User: The target is the PTS transporter subunit EIIB from the Terrabacteria group.

Target sequence: MRYDEMTQSVLEHVGGEVNVASVVHCATRLRFRLNDESKADTAALEATAGVIAVVTSGGQLQVVVGNDVPQAYAELGKIMNLGGDQGAGARAVAGAC

Starting minibinder sequence: GTIEINGKIYPAKDFLEAEGVDEDDKEAVPKAMPKIAEKVAKKYSKNGKYKITVDGNNAKIEL

In silico complex, binder last:
Amino acid sequence: MRYDEMTQSVLEHVGGEVNVASVVHCATRLRFRLNDESKADTAALEATAGVIAVVTSGGQLQVVVGNDVPQAYAELGKIMNLGGDQGAGARAVAGAC
Amino acid sequence: GTIEINGKIYPAKDFLEAEGVDEDDKEAVPKAMPKIAEKVAKKYSKNGKYKITVDGNNAKIEL
């Protein structure tokens, strides 16, 4: 699976890096907390190769990618500009569910 | 429950939650599983051919 391509599309369709308040991974899911949920395009996310399902729950937009989600999360971290610090301080870098 | 897609096992919970179905609802889950399996099979089938087997809380999709 080419996670670099999948994660670029996912980031675009959640409204871009600027719209992501935090992202963690848990079990099979990338869990996004977004600044503006109306910018997320759920249909486009569901159509993305590698995205199994999309769940909106608990104030999060959750993208199901399967058991390989740590790999998707790592690719996502490579393409996100986390700001002037280490890029990890304002956003969750890793998290258990 | 689980959904198996060409030998890969996925928690049915992920699909049920995406469809707004409570995974603990003993009446809703068996009704939702065939619909979920059909949707998934159509999404991933390259030639329009697939086989779905549903057993209550579990589904198997052969592409």

Model: Every structure and outcome here is computed, so better and worse refer to predictions, not measured affinities.

User: The first replacement is K43E. In the binder's second helix, K43 hydrogen-bonds to the backbone of target E46 and V51. Is the variant predicted to bind better or worse than the starting design?

Model: Far worse, by prediction, with no reliable placement on the target. Lysine can donate hydrogen bonds to backbone carbonyls, whereas glutamate cannot, and its negative charge probably clashes with those oxygens. The starting sequence remains the working design.

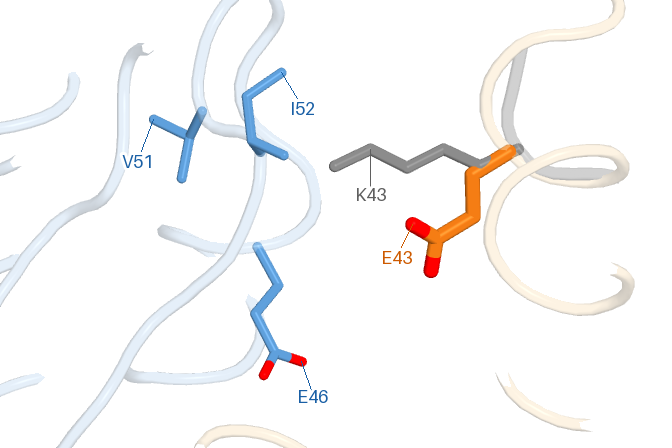
K43E is overlaid on the earlier pose near target E46, V51 and I52, with the old side chain gray, the new one orange and target residues blue. Each close-up shows one of several predicted models, with close polar atoms joined by dashes; the discussion ignores those that don't recur across predictions.

User: What verdict would you give Y10F, E19N, G20K and Y44F together? Binder Y10, in the second strand, rests against target I52, and Y44, in the second helix, hydrogen-bonds to the target's V51 backbone. E19 and G20 make no lasting contact.

Model: Favourable; predicted binding goes up, and this becomes the working design. F10 touches target I52 and G66, while F44 trades the hydrogen bond for packing against I52. N19 and K20 stay off the target, and binder P11 loses contact with target T28. Removing the hydroxyls may suit the nonpolar surface around I52, but no single replacement can take the credit.

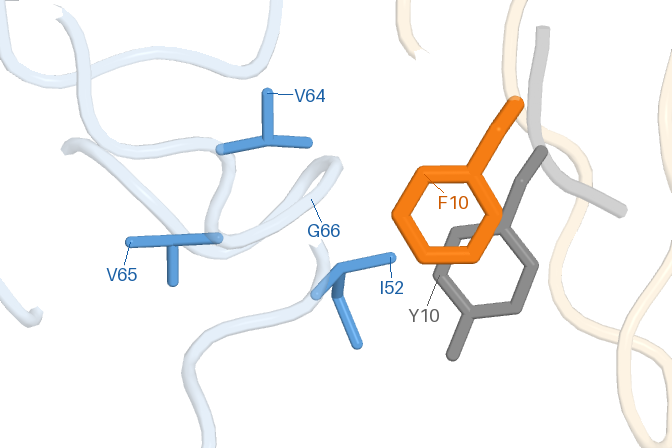
Y10F is shown beside target I52, V64, V65 and G66.

User: In the binder's first helix, E17 forms a salt bridge with target R29 and leans on V55. Is E17A expected to lose or gain affinity?

Model: It is predicted to lose a great deal, and no dependable complex emerges. Alanine has neither the charge to pair with R29 nor much reach toward V55, which likely explains the loss. E17 stays.

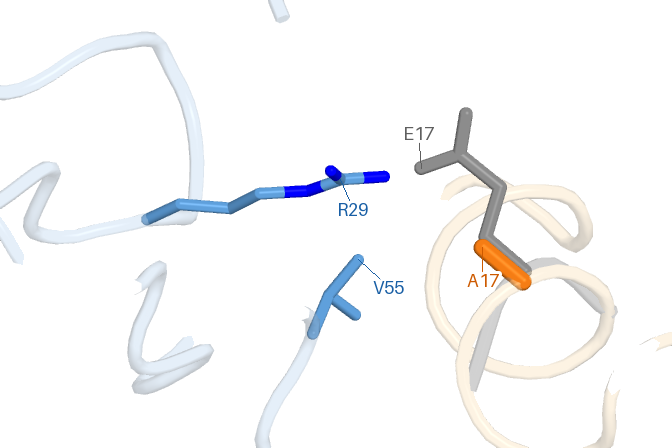
E17A appears with target R29 and V55.

User: Categorise the prediction for D14E: affinity-enhancing, affinity-reducing or affinity-neutral. Binder D14, also in the first helix, hydrogen-bonds to target T28, forms a salt bridge with R29 and sits against V64.

Model: Strongly affinity-reducing in the prediction, with the binder's position left uncertain. The charge is unchanged, so geometry is the likely problem: an extra methylene may push the carboxylate beyond the spot where it can meet both T28 and R29. D14 stays.

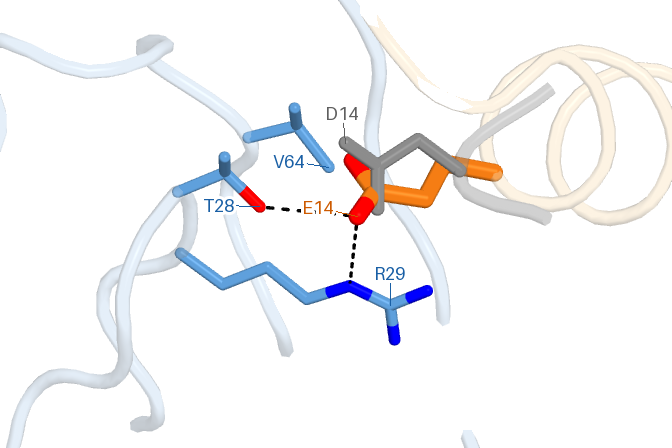
D14E is shown among target T28, R29 and V64.

User: Is E17R tolerated without loss of predicted affinity? It replaces the binder glutamate that touches target R29 and V55.

Model: No, predicted affinity falls sharply, and no convincing binding mode remains. Arginine would set a positive charge against R29. Since alanine also fares badly, length or polarity alone seems not to be the issue; the position appears to want an acid. The working design is unchanged.

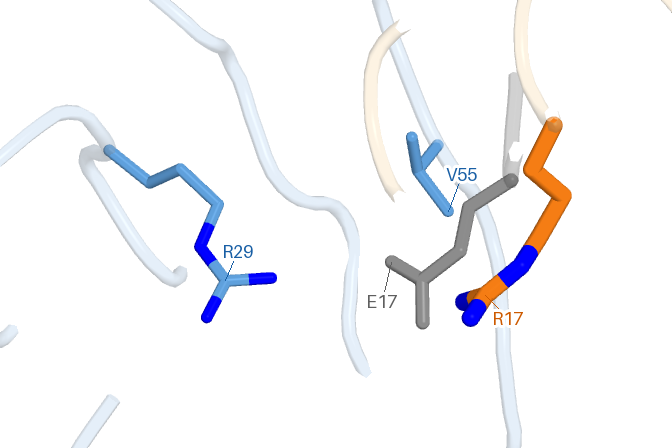
E17R appears beside target R29 and V55.

User: I'm deciding whether to order the variant with N6D and K13L. Binder N6 lies in a loop with no persistent target contact, and K13, in the first helix, only grazes target R29. Is it predicted to be better or worse?

Model: Far better; modelled binding improves, and both replacements enter the working design. D6 still has no regular partner, but the backbone of L13 now hydrogen-bonds to R29. Removing a positive charge near that arginine may let the helix settle closer, although the two replacements' contributions cannot be separated.

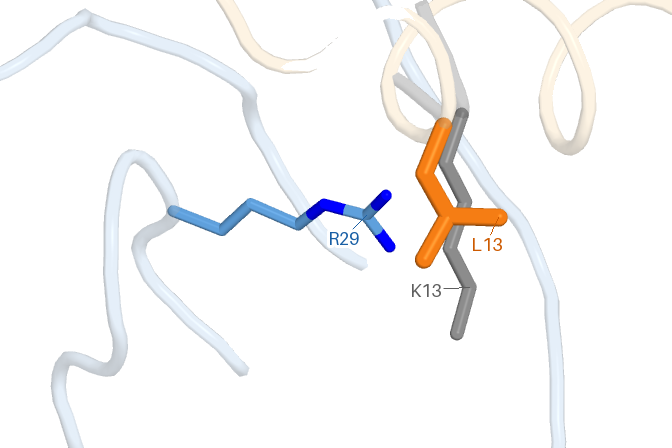
K13L is shown next to target R29.

User: What is the verdict on I9S with D14G? Binder I9, in the second strand, brushes target N67, while D14 engages T28, R29 and V64.

Model: Very unfavourable; predicted binding drops, and the binder finds no clear seat. Glycine removes all of the aspartate's side-chain interactions and can loosen a helix. That makes D14G the likelier cause, though I9S may contribute. Neither is kept.

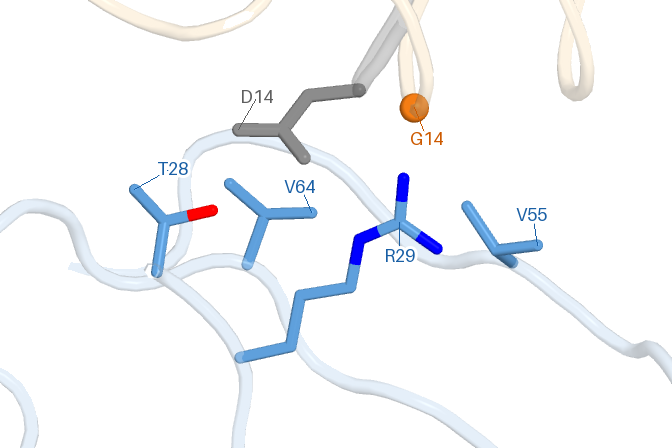
D14G is overlaid on the earlier pose with target T28, R29, V55 and V64.

User: Do I5L, F10L, F15H and F44L together lose or gain computed affinity? Binder I5, in the first strand, just reaches target I52. F10, F15 and F44 all press against I52, and F10 now also meets V64 and G66.

Model: They lose heavily in the prediction, leaving no trustworthy arrangement of the chains. Leucine offers less surface than phenylalanine, and histidine is more polar, so the hydrophobic cluster around I52 probably weakens. The responsible replacement is unclear, and all are discarded.

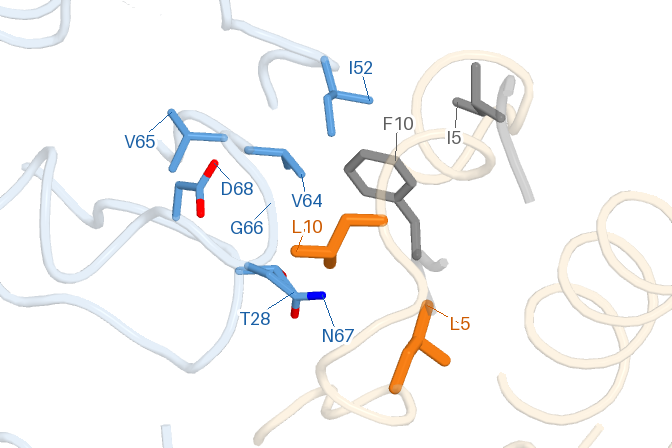
F10L and I5L are shown with target residues including I52, V64 and G66.

User: How would you categorise D14S? Again, the binder's aspartate contacts target T28, R29 and V64.

Model: As markedly affinity-reducing, by prediction, with no well-defined complex. Serine can hydrogen-bond, but it is shorter and cannot form a salt bridge. Taken with D14E, this suggests that both charge and reach matter. D14 is retained.

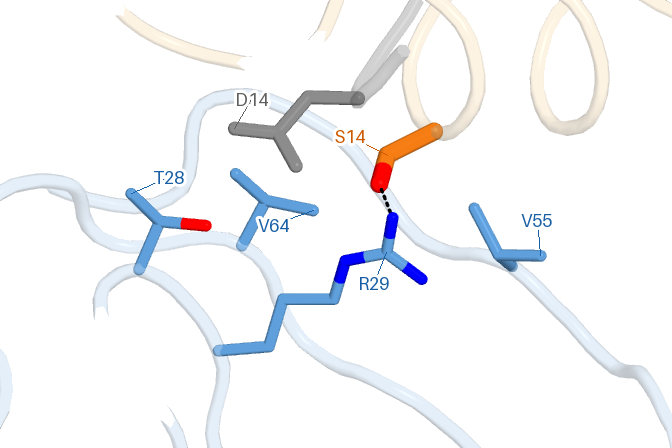
D14S appears among target T28, R29, V55 and V64.

User: Is L13F tolerated? Binder L13 hydrogen-bonds to target R29 through its backbone.

Model: No, computed affinity is much lower. F13 only skims R29, the hydrogen bond is gone, and binder F10 loses its contact with target V64. A side chain can affect a backbone bond by changing how the helix sits, and the bulky ring may shift it. Lacking lysine's charge is evidently not enough, so L13 stays.

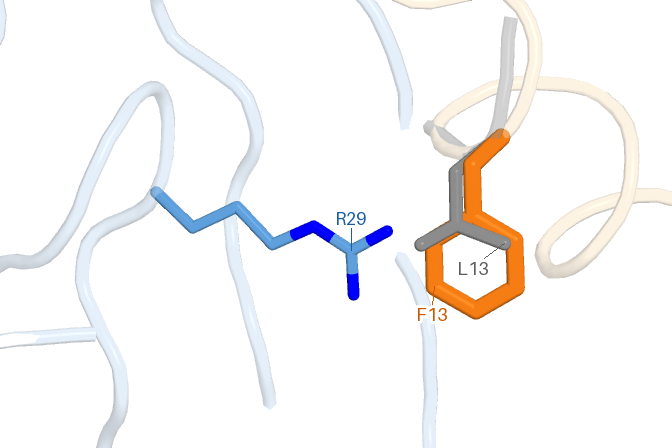
L13F is shown beside target R29.

User: Binder I9 has only a glancing contact with target N67. Is the I9T variant expected to bind better or worse than the working design?

Model: Better; predicted binding improves, and T9 is carried forward. It touches N67 just as lightly, so the contacts do not explain the gain. Threonine keeps the branched shape that suits a strand while being more polar, which may help at the edge of the interface.

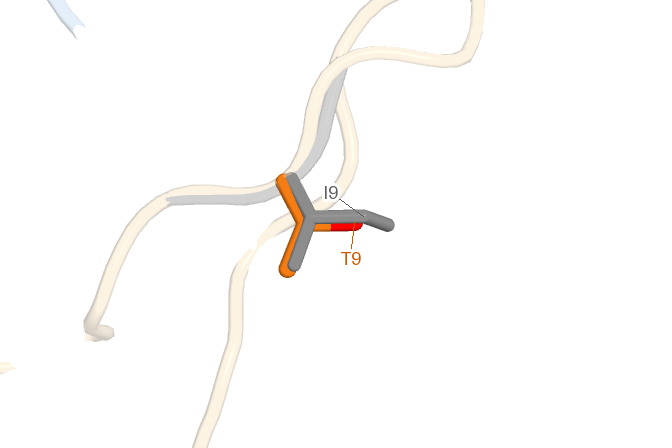
I9T is shown with no target residue near enough to draw.

User: What verdict would you give D14Y, F15M, K20R and F44L? Binder D14 contacts target T28, R29 and V64, both phenylalanines lie against I52, and K20 has no consistent contact.

Model: Strongly unfavourable; modelled binding goes down, and the docking is unresolved. Tyrosine puts a large neutral ring where a small acid pairs with R29, while two aromatic contacts with I52 are also altered. Either could hurt, and K20R cannot be judged separately. None is kept.

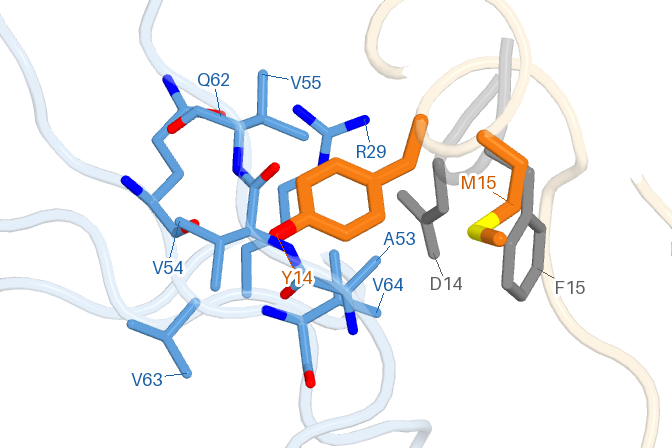
D14Y and F15M are overlaid on the earlier pose near target residues including R29, A53, V55 and V64.

User: Binder V40, in the second helix, makes no sustained contact with the target. Does V40L lose or gain modelled affinity?

Model: It gains predicted affinity and joins the working design. L40 also stays off the target, but binder F15 picks up a contact with target A53. The effect is probably indirect: leucine favours helices more than valine does, and it may adjust the binder's internal packing to present F15 better.

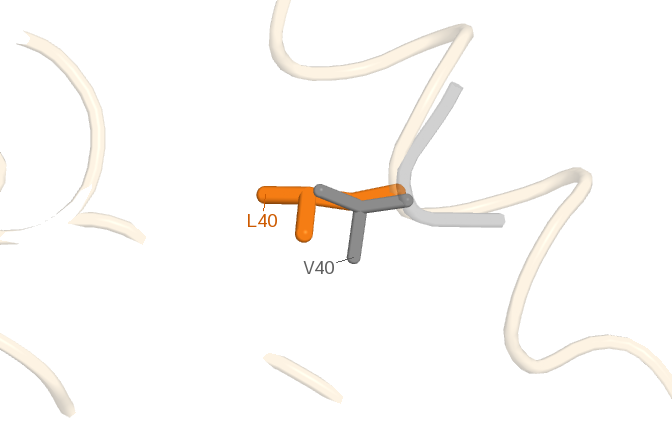
V40L is shown without target residues, as none lies close enough.

User: Categorise D14L with E17Q. Both binder acids form salt bridges with target R29; D14 also meets T28 and V64, and E17 meets V55.

Model: Severely affinity-reducing in the prediction, with no credible bound position. Leucine and glutamine roughly preserve the original sizes but carry no charge, so R29 would lose both acidic partners. This fits a need for charge, without showing which loss matters more. Both acids stay.

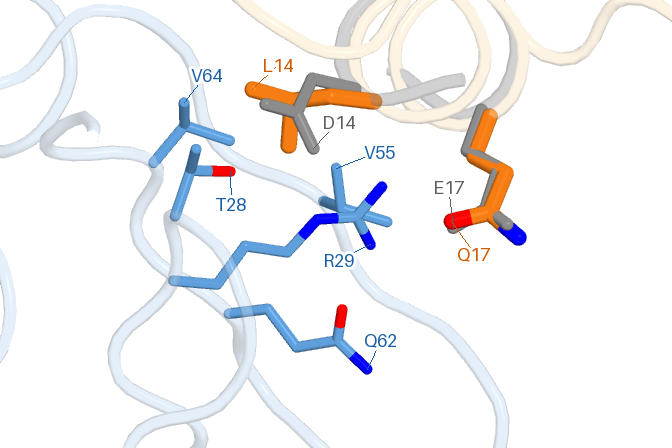
D14L and E17Q are overlaid on the earlier pose with target T28, R29, V55, Q62 and V64.

User: Are D14P and F44Y tolerated together? Binder D14 contacts target T28, R29 and V64, and F44 rests on I52.

Model: No, much of the predicted affinity is lost, and the binder has no settled placement. Proline removes the carboxylate and may distort the helix. Tyrosine at binder position 44 is compatible with the starting complex, so D14P is the stronger suspect. The working design keeps D14 and F44.

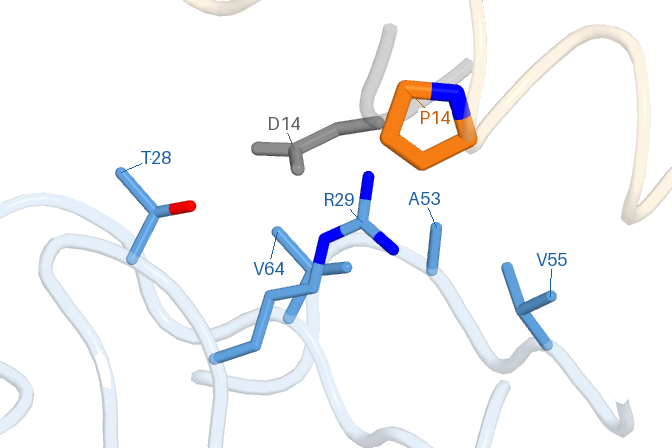
D14P is shown with target T28, R29, A53, V55 and V64.

User: Is a variant with T9E, F10Y, D14E and T53E predicted to bind better or worse? Binder T9 brushes target N67, F10 covers I52, V64 and G66, and D14 meets T28, R29 and V64. Binder T53, in the third strand, has no stable contact.

Model: Far worse; predicted binding drops, with no reliable complex. D14E is very damaging alone in an earlier design and could account for this, so little can be learned about the other replacements. All are set aside.

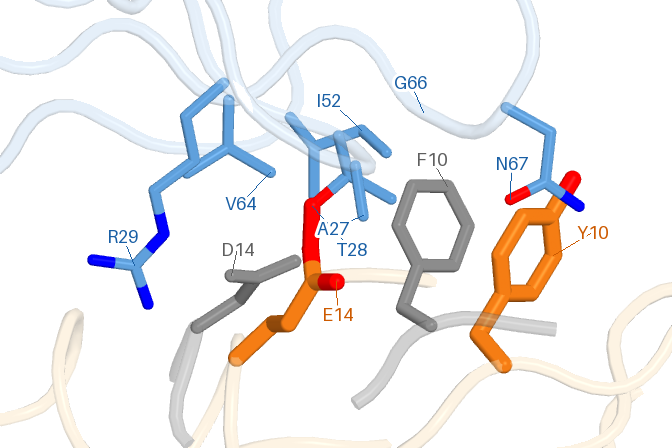
D14E and F10Y appear with target residues including T28, R29, I52 and V64.

User: What is your verdict on A18Y? Binder A18, in the first helix, lies lightly against target A53, V54 and V55.

Model: Very unfavourable; computed binding goes down, and no clear docking survives. Those light contacts probably mark a narrow gap over the target's strand, where a methyl group fits and a tyrosine ring would force the partners apart. A18 stays.

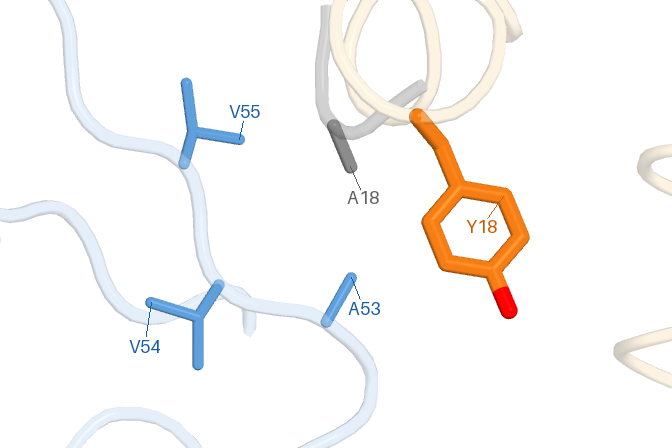
A18Y is overlaid on the earlier pose beside target A53, V54 and V55.

User: Which design is best overall, and what does this target want from a binder?

Model: The best is the working design after V40L, which also carries N6D, I9T, Y10F, K13L, E19N, G20K and Y44F. It is predicted to bind far better than the start, with a confidently modelled interface.

Final sequence: GTIEIDGKTFPALDFLEANKVDEDDKEAVPKAMPKIAEKLAKKFSKNGKYKITVDGNNAKIEL

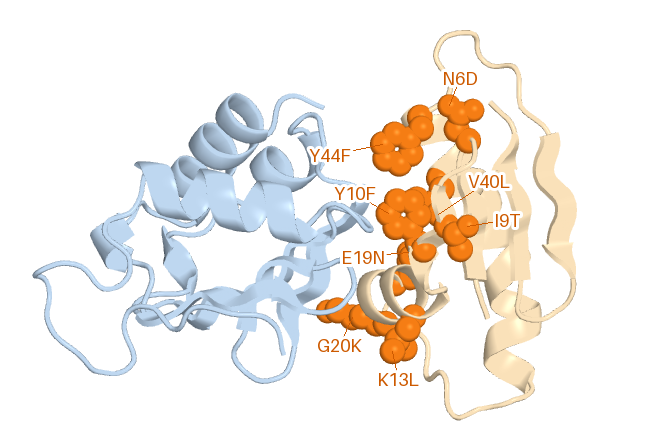
The whole final complex shows the target in pale blue and the binder in pale orange, with side chains that differ from the start as orange spheres.

The predictions favour two acids facing target R29: a short aspartate at binder position 14, which also reaches T28 and V64, and a glutamate at 17, which lies against V55. Beside them, binder L13 supplies a backbone hydrogen bond to R29, and P11 again rests on T28.

They also favour a nonpolar cluster of binder F10, F15 and F44 around target I52, extending to A53, V64 and G66, although these rings are never varied singly. Binder K43 supplies a hydrogen bond to the target's E46 backbone, and T9 and L40 seem to help indirectly.

What the predictions argue against is lengthening or neutralising binder D14, removing or reversing the charge of E17, making position 43 acidic, or putting bulky rings at 13 and 18.